# Reading a minibinder interface on an ATP-dependent zinc protease

The surface under this minibinder belongs to an ATP-dependent zinc protease, possibly a single domain of it, and consists of a short helix, the loop that follows, and neighbouring strands and loops. The 66-residue binder covers it with its first and third helices and its N-terminal loop. Every structure and outcome here is computed, not measured.

Target sequence: MTQSNTLGWYEWVSLPELGLPAIKAKVDTGARTSCLHTYRVEPFNRDGEPWIRFHVHPLQHNSDTSICCEAKVKEQRQVRDSGGHTTLRYVIETTISLGTLLHQVEITLTARDDMQFRMLLGRTSIPRGCVVDPHRSRLMSGKPASKKKSKKAES

Starting binder: QPDELSLSELFARAERSARFLVERREENREANLRLFEELLRALRAARSAAEVMEARSRFYQAFRRQ

This is the structural model for those sequences.
């Protein structure tokens, strides 16, 4: 029986307010804030508020399918990358849906071309009481909360 | 390559995400429910991940205009 509070080292995540039904996210406990790999980032104003339009490749190893997303800009934040460089990134606030988890999170937008994982899930997106199993995957997003009986049905 | 979502799983996630939006908006309930029904018809007809994403894009664009 898989515990309902355990994430695998990667999970399928939904970002419903962005219209992203599925994106593969690698859990990155070394990062505070989640990041989403985007391209064609275009800031604009809507009703006197800063907004951003950006594009995402939601399917792994597929650059032919893209999704255009829009979100209100929460702020721009200095973020240190893996090379030790600090870059200024847009931050949005949106709802993450992951298995039974449904909560508001901050996500930074980055212009990286990572074909394998287009989202990294940081610590602020992992609720207290959750743990990460580094040896398994899709523990929360790939299994029903009940027994593993029918792939399509809730028991 | 690790696992990929089956078409049926992608369908279910697209439906769930759209349901989240429709259920949480009070304004224009009837119109938004019609958009949701149109989405479900398009999802049932979809034969690829790309078609699922196209159906989701049409729903999302229309929903934001409501």
């Amino acid at each position: 029986m898989t515990q309902s509070n355990t994430l695998g080292w990667y999970e399928w995540v939904s970002l419903p307010e962005l219209g992203l039904p599925a994106i593969k996210a690698k859990v990155d406990t070394g990062a505070r804030t989640s990041c989403l790999h985007t391209y064609r980032v275009e800031p604009f104003n809507r009703d006197g508020e800063p907004w951003i339009r950006f594009h995402v490749h939601p399917l792994q190893h597929n650059s032919d399918t893209s999704i255009c997303c829009e979100a209100k800009v929460k702020e721009q934040r200095q973020v240190r990358d893996s090379g030790g460089h600090t870059t200024l990134r847009y931050v949005i606030e949106t709802t993450i849906s992951l298995g039974t988890l449904l909560h508001q999170v901050e996500i930074t937008l980055t212009a990286r071309d990572d074909m394998q994982f287009r989202m990294l899930l940081g610590r602020t997106s992992i609720p207290r009481g959750c743990v990460v199993d580094p040896h398994r995957s899709r523990l929360m997003s790939g299994k029903p909360a009940s027994k593993k009986k029918s792939k399509k049905a809730e028991s | 390559q690790p696992d990929e979502l089956s078409l049926s799983e992608l369908f279910a996630r697209a439906e769930r995400s759209a349901r989240f939006l429709v259920e949480r908006r009070e304004e224009n309930r009837e119109a938004n429910l019609r958009l949701f029904e149109e989405l479900l018809r398009a999802l049932r007809a979809a034969r690829s991940a790309a078609e699922v994403m196209e159906a989701r894009s049409r729903f999302y664009q229309a929903f934001r205009r409501q």

Each trial mutates the binder and compares the result with the incumbent, the best design so far.

## Trial 1

Binder Ser17 rests on target Pro16, and binder Arg64 forms a salt bridge with target Glu70. What follows from Ser17 to Asn with Arg64 to Ile?

Prediction: The variant ranks far worse, with no reliable placement on the target. Crowding at 17 or loss of the charge pair could be responsible.

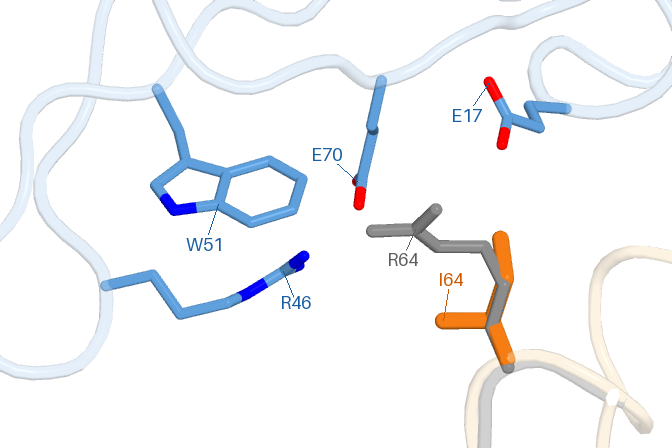
Arg64 to Ile, overlaid on the incumbent's pose near target Glu17, Arg46, Trp51 and Glu70, with the old side chain gray, the new one orange and target residues blue. Each close-up shows one of several predicted models, with close polar atoms joined by dashes; the description keeps to bonds found in a majority of the models.

## Trial 2

Ser57, in the binder's third helix, has no steady target contact. How does Ser57 to Val fare?

Prediction: It ranks far worse. Valine only grazes target Ile67, while distant binder Asp3 loses its bonds to target Tyr10 and Arg138. The local contacts do not explain so large a drop.

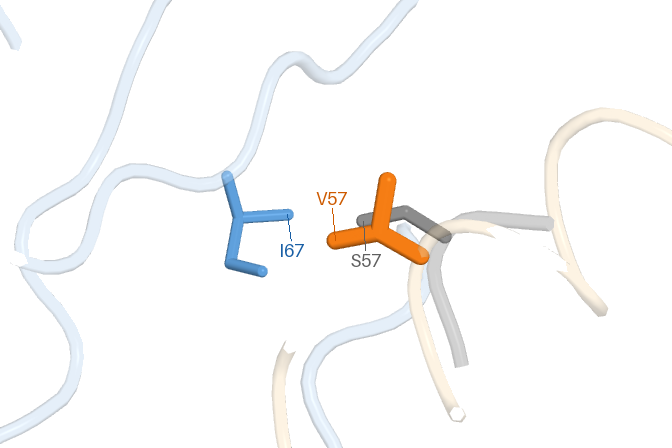
Ser57 to Val beside target Ile67.

## Trial 3

Binder Glu9 has no steady partner, while Arg13 lies against target Pro21 and hydrogen-bonds to the Ser141 backbone. What about Glu9 to Lys with Arg13 to Lys?

Prediction: This pair ranks worse. Lys13 touches target Pro21 and Ala22 but lacks the hydrogen bond, and Lys9 finds no partner. Added positive charge may be unwelcome near target Arg138 and Lys143.

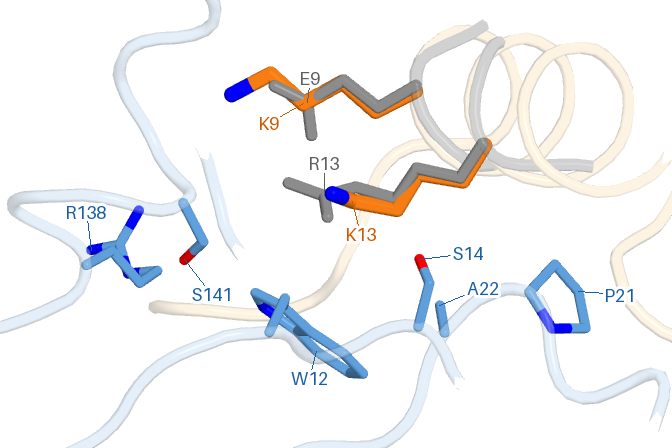
Arg13 to Lys and Glu9 to Lys, with target Trp12, Pro21, Ala22, Arg138 and Ser141.

## Trial 4

Binder Ala49 touches target Leu59. What does Ala49 to Trp do?

Prediction: The rank is about the same. Tryptophan also meets Leu59, so there seems to be room, but binder Asp3 and Met53 lose contacts.

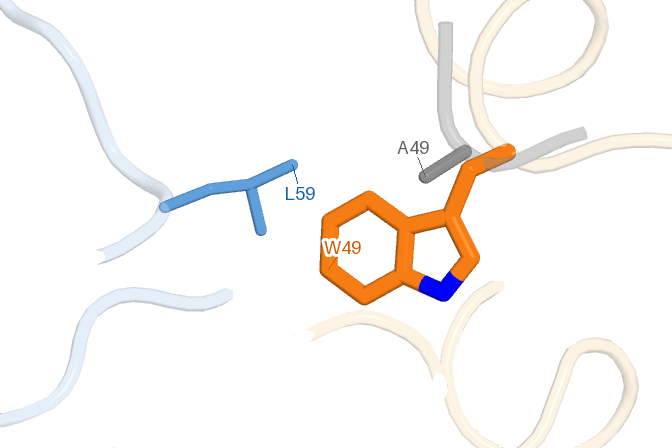
Ala49 to Trp beside target Leu59.

## Trial 5

Return to binder Ser17, against target Pro16. What happens with Ser17 to Arg alone?

Prediction: The design ranks far worse and has no dependable pose. A long, charged side chain probably cannot fit where the first helix approaches the target so closely.

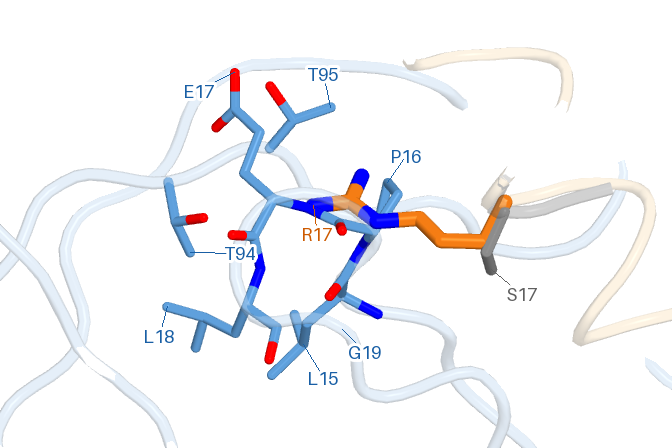
Ser17 to Arg, overlaid on the incumbent's pose near target Leu15, Pro16, Glu17 and Thr95.

## Trial 6

Leu5, in the binder's N-terminal loop, leans on target Trp12. Where does Leu5 to Thr leave the design?

Prediction: It ranks far worse, and its placement becomes uncertain. Shorter and more polar, threonine likely covers the indole ring poorly.

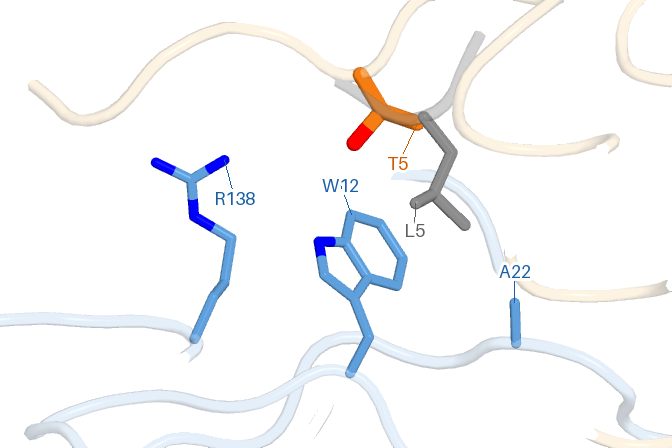
Leu5 to Thr near target Trp12, Ala22 and Arg138.

## Trial 7

Binder Glu4 brushes target Trp12 and Gln60, and binder Arg24 brushes target Leu102. What comes of Glu4 to Tyr with Arg24 to Lys?

Prediction: The ranking barely moves. Tyr4 only skims Trp12, and Lys24 gains a salt bridge with target Glu17, perhaps too exposed to water to be worth much.

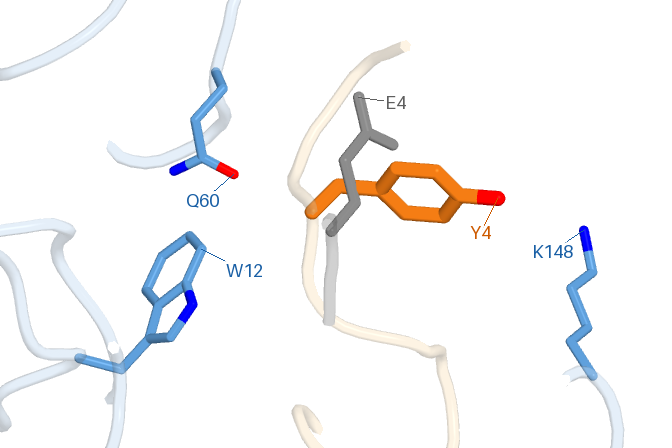
Glu4 to Tyr with target Trp12, Gln60 and Lys148.

## Trial 8

Binder Phe20 nestles among target Pro16, Glu17, Thr95 and Leu102, while Leu33, in the second helix, has no steady target contact. How do Phe20 to Tyr and Leu33 to Gln compare?

Prediction: The variant ranks better and becomes the incumbent, carrying both mutations forward. Tyr20 keeps the ring in place and hydrogen-bonds to Thr95, while Gln33 stays off the target. Elsewhere, binder Gln61 gains a bond to the target Cys68 backbone. The new hydroxyl is a plausible cause, but neither mutation is tested alone.

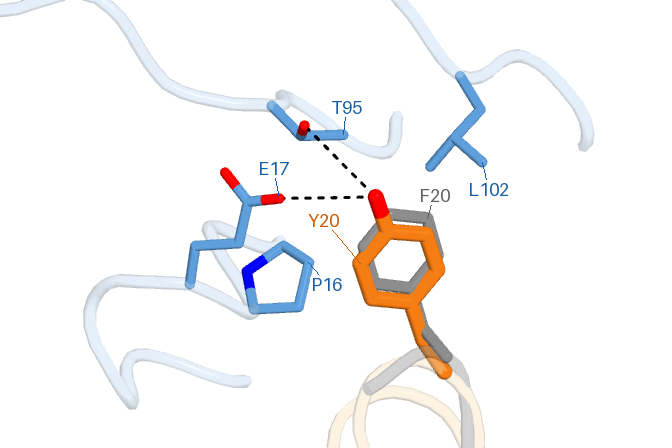
Phe20 to Tyr among target Pro16, Glu17, Thr95 and Leu102.

## Trial 9

Binder Arg56 now hydrogen-bonds to the target Pro16 backbone and lies against Pro21. What is the effect of Arg56 to Phe?

Prediction: Phenylalanine ranks better, and this design takes over as incumbent. The ring gives up the hydrogen bond and covers target Gly19 and Pro21, while binder Arg13 gains contact with target Trp12. A flat, nonpolar face probably suits this glycine and proline surface better than a flexible, charged chain.

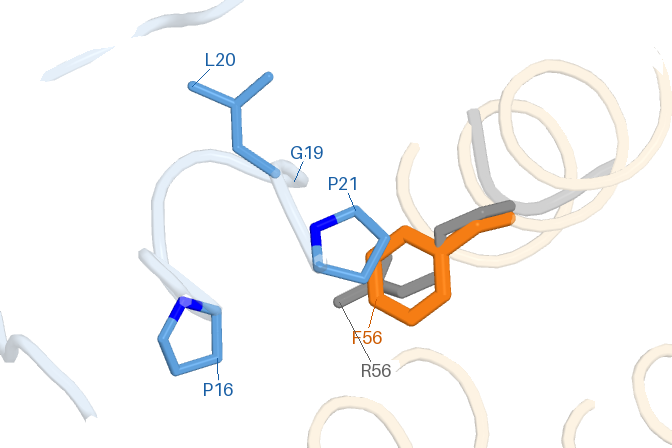
Arg56 to Phe with target Pro16, Gly19, Leu20 and Pro21.

## Trial 10

Binder Ala50 just reaches target Leu59 and Thr65. What does Ala50 to Glu bring?

Prediction: It ranks about level with the incumbent. Glu50 rests on Leu59 and hydrogen-bonds to target Asn62, but binder Glu9 leaves target Lys143. Gain and loss may cancel.

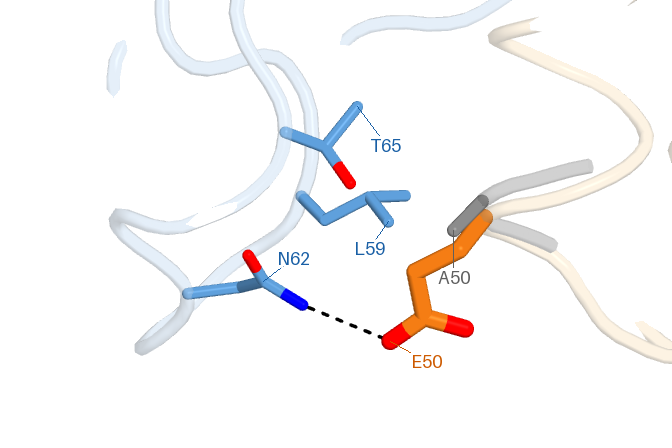
Ala50 to Glu near target Leu59, Asn62 and Thr65.

## Trial 11

Binder Arg13 lies on target Trp12 and bonds to the Trp12 and Ser141 backbones, while Ser17 touches target Pro16 and Pro21. What about Arg13 to Met with Ser17 to Thr?

Prediction: Together they rank much like the incumbent. Met13 trades hydrogen bonds for packing on target Trp12, Val13 and Ala22. Thr17, apparently small enough to fit, keeps both prolines and bonds to target Ser14.

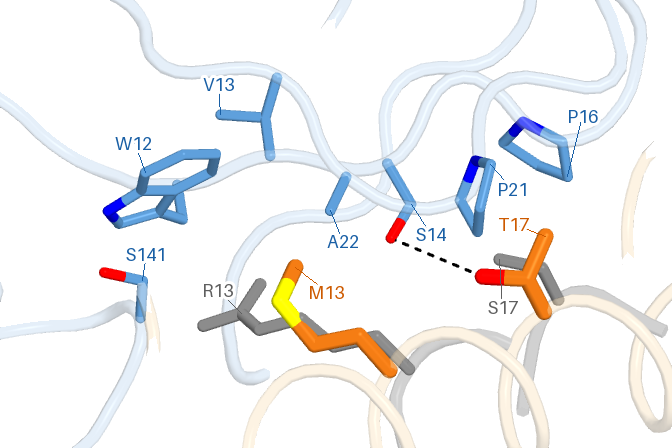
Arg13 to Met and Ser17 to Thr, with target Trp12, Ser14, Pro16, Pro21 and Ala22.

## Trial 12

Binder Leu5 sits on target Trp12, and binder Leu21 on target Pro16 and Glu17. How do Leu5 to Tyr and Leu21 to Gln fare?

Prediction: The result ranks far worse, and the binder shifts. Tyr5 touches target Trp12, Lys24 and Leu59 and bonds to the Gln60 backbone. Gln21 bonds to the Pro16 backbone but leaves Glu17, and binder Ser17 slips off Pro16. Either mutation could be displacing the first helix, despite the new contacts.

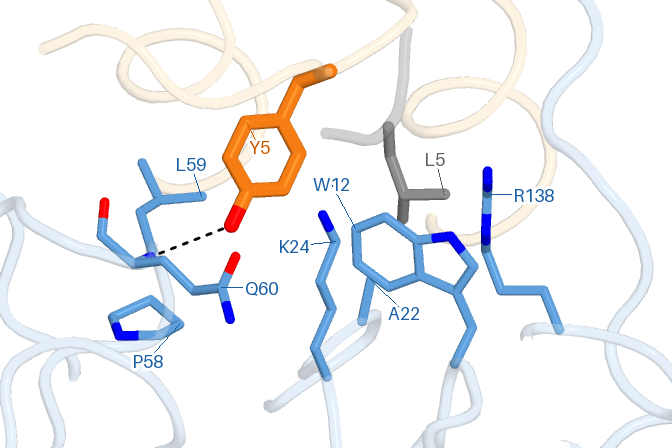
Leu5 to Tyr near target Trp12, Lys24, Leu59 and Gln60.

## Trial 13

Binder Arg13 bonds to target Trp12 and Ser141, while Tyr60 covers target Glu17, Leu18 and Gly19 and bonds to the Glu17 backbone. What follows from Arg13 to Met with Tyr60 to Leu?

Prediction: There is little change in rank. Met13 packs as in trial 11, and Leu60 makes only glancing contact. Binder Arg64 picks up a bond to the Glu17 backbone, which may compensate.

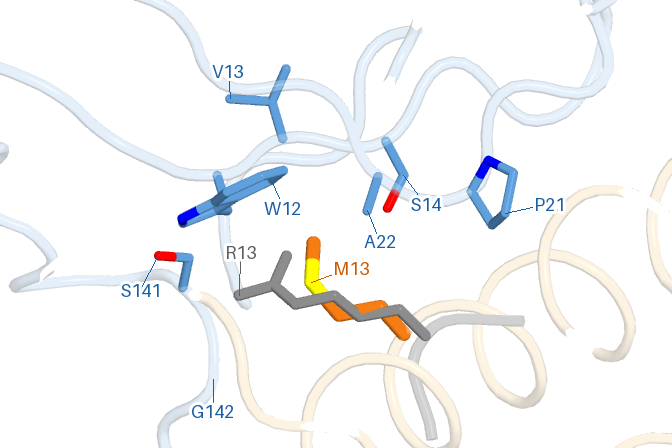
Arg13 to Met with target Trp12, Val13, Ala22 and Ser141.

## Trial 14

Binder Ser17 meets target Pro16 and Pro21, and Ala50 skims target Leu59 and Thr65. What happens when Ser17 to Thr joins Ala50 to Glu?

Prediction: The combination ranks about the same. The bonds to target Ser14 and Asn62 both reappear, but binder Arg13 leaves target Trp12 and nears the like-charged Arg138, possibly offsetting them.

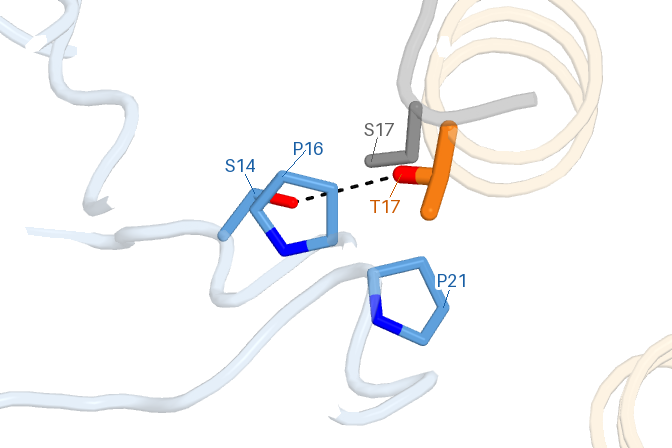
Ser17 to Thr with target Ser14, Pro16 and Pro21.

## Trial 15

Binder Glu9 rests against target Lys143, and Arg13 bonds to target Trp12 and Ser141. Where do Glu9 to Gln and Arg13 to Lys land?

Prediction: They rank roughly even with the incumbent. Gln9 grazes target Gly142, and Lys13 keeps only the Trp12 contacts. This suggests Lys9 was the trouble in trial 3, although the incumbent has since changed.

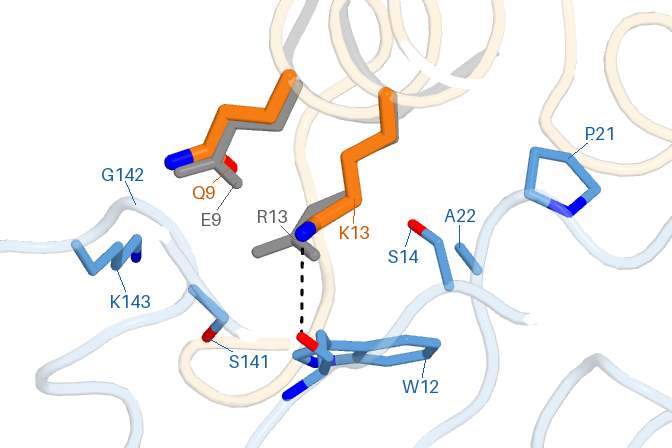
Arg13 to Lys and Glu9 to Gln, with target Trp12, Ser141, Gly142 and Lys143.

## Trial 16

Take binder Arg13 again, with its backbone bonds to target Trp12 and Ser141. What does Arg13 to Met do alone?

Prediction: The rank holds about steady. Methionine lies across target Trp12, Val13 and Ala22, so nonpolar packing can apparently replace arginine's hydrogen bonds.

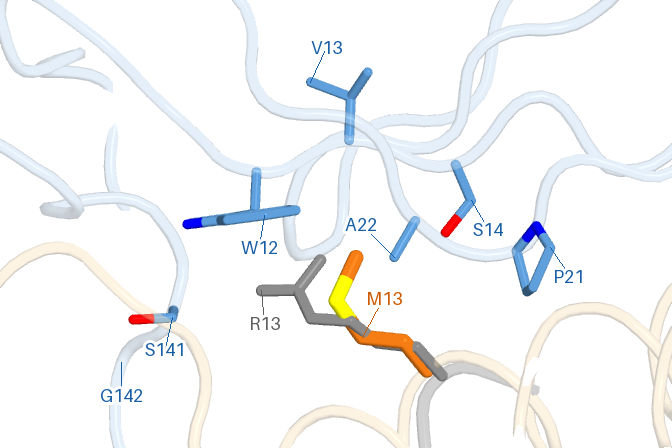
Arg13 to Met near target Trp12, Val13, Ala22 and Ser141.

## Trial 17

Binder Tyr20 touches target Pro16 and Leu102 and hydrogen-bonds to Glu17 and Thr95. What comes of Tyr20 to Asp?

Prediction: Aspartate ranks far worse. It holds no steady contact, the pose moves, and binder Ser17 and Leu21 lose packing. Removing the ring likely empties this site, and target Glu17 may repel the new negative charge.

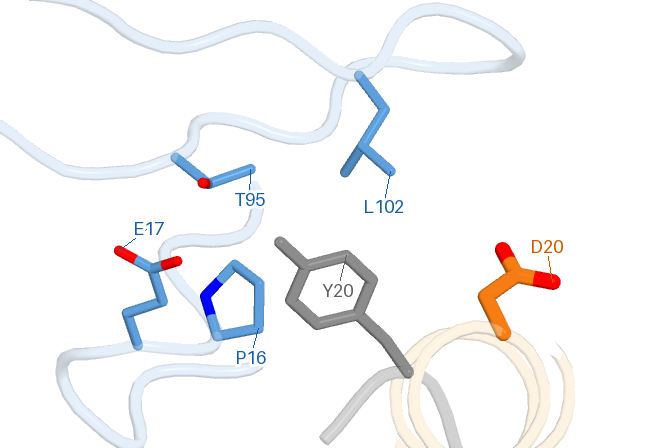
Tyr20 to Asp with target Pro16, Glu17, Thr95 and Leu102.

## Trial 18

Binder Ser17 sits against target Pro16 and Pro21, and Ala49 against target Leu59. How do Ser17 to Leu and Ala49 to Ile compare?

Prediction: This design ranks far worse. Ile49 keeps Leu59, while Leu17 touches target Ser14 and Pro16 but leaves Pro21. Binder Ala14 also loses Pro21, and Tyr20 loses its bond to target Glu17. Since position 49 accepted tryptophan earlier, bulk at 17 is the likelier cause.

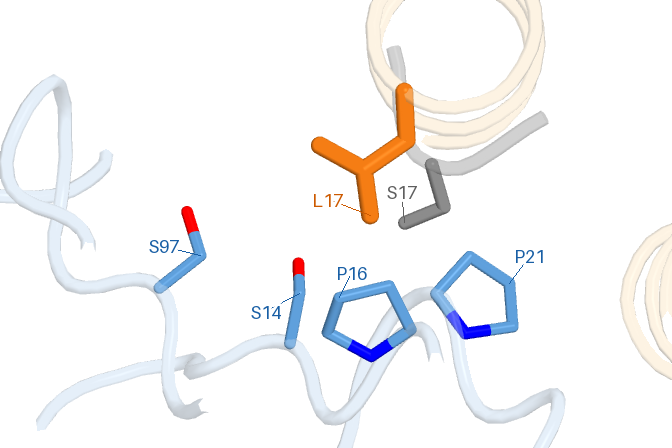
Ser17 to Leu near target Ser14, Pro16, Pro21 and Ser97.

## What this target wants

The best design is that of trial 9, which carries Phe20 to Tyr, Leu33 to Gln and Arg56 to Phe. It ranks far better than the start, with a confidently predicted interface.

Final binder: QPDELSLSELFARAERSARYLVERREENREANQRLFEELLRALRAARSAAEVMEAFSRFYQAFRRQ

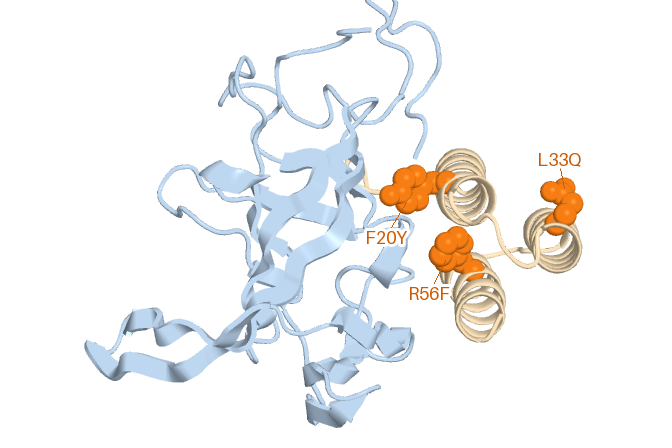
The final complex, with the target pale blue, the binder pale orange and the side chains that differ from the start as orange spheres.

The predictions favor aromatic rings on either side of the target's short helix: tyrosine at binder position 20, against target Pro16, Glu17, Thr95 and Leu102, and phenylalanine at 56, over target Gly19 and Pro21. They also favor a small serine or threonine at binder position 17 and leucine at 5, on target Trp12.

Binder Asp3, Ala14, Leu21, Met53, Gln61 and Arg64 complete the modelled interface, though none is tested alone. Position 13 accepts long side chains, charged or nonpolar, and there is some latitude at 49, 50 and 60.

The predictions argue against anything larger than threonine at binder position 17, aspartate at 20, threonine at 5 and valine at 57. Lysine at 9, tyrosine at 5, glutamine at 21 and isoleucine at 64 are suspect, but appear only in paired mutations. Extra polar contacts at the rim bring little predicted gain, so the close fit around target Pro16 to Pro21 comes first.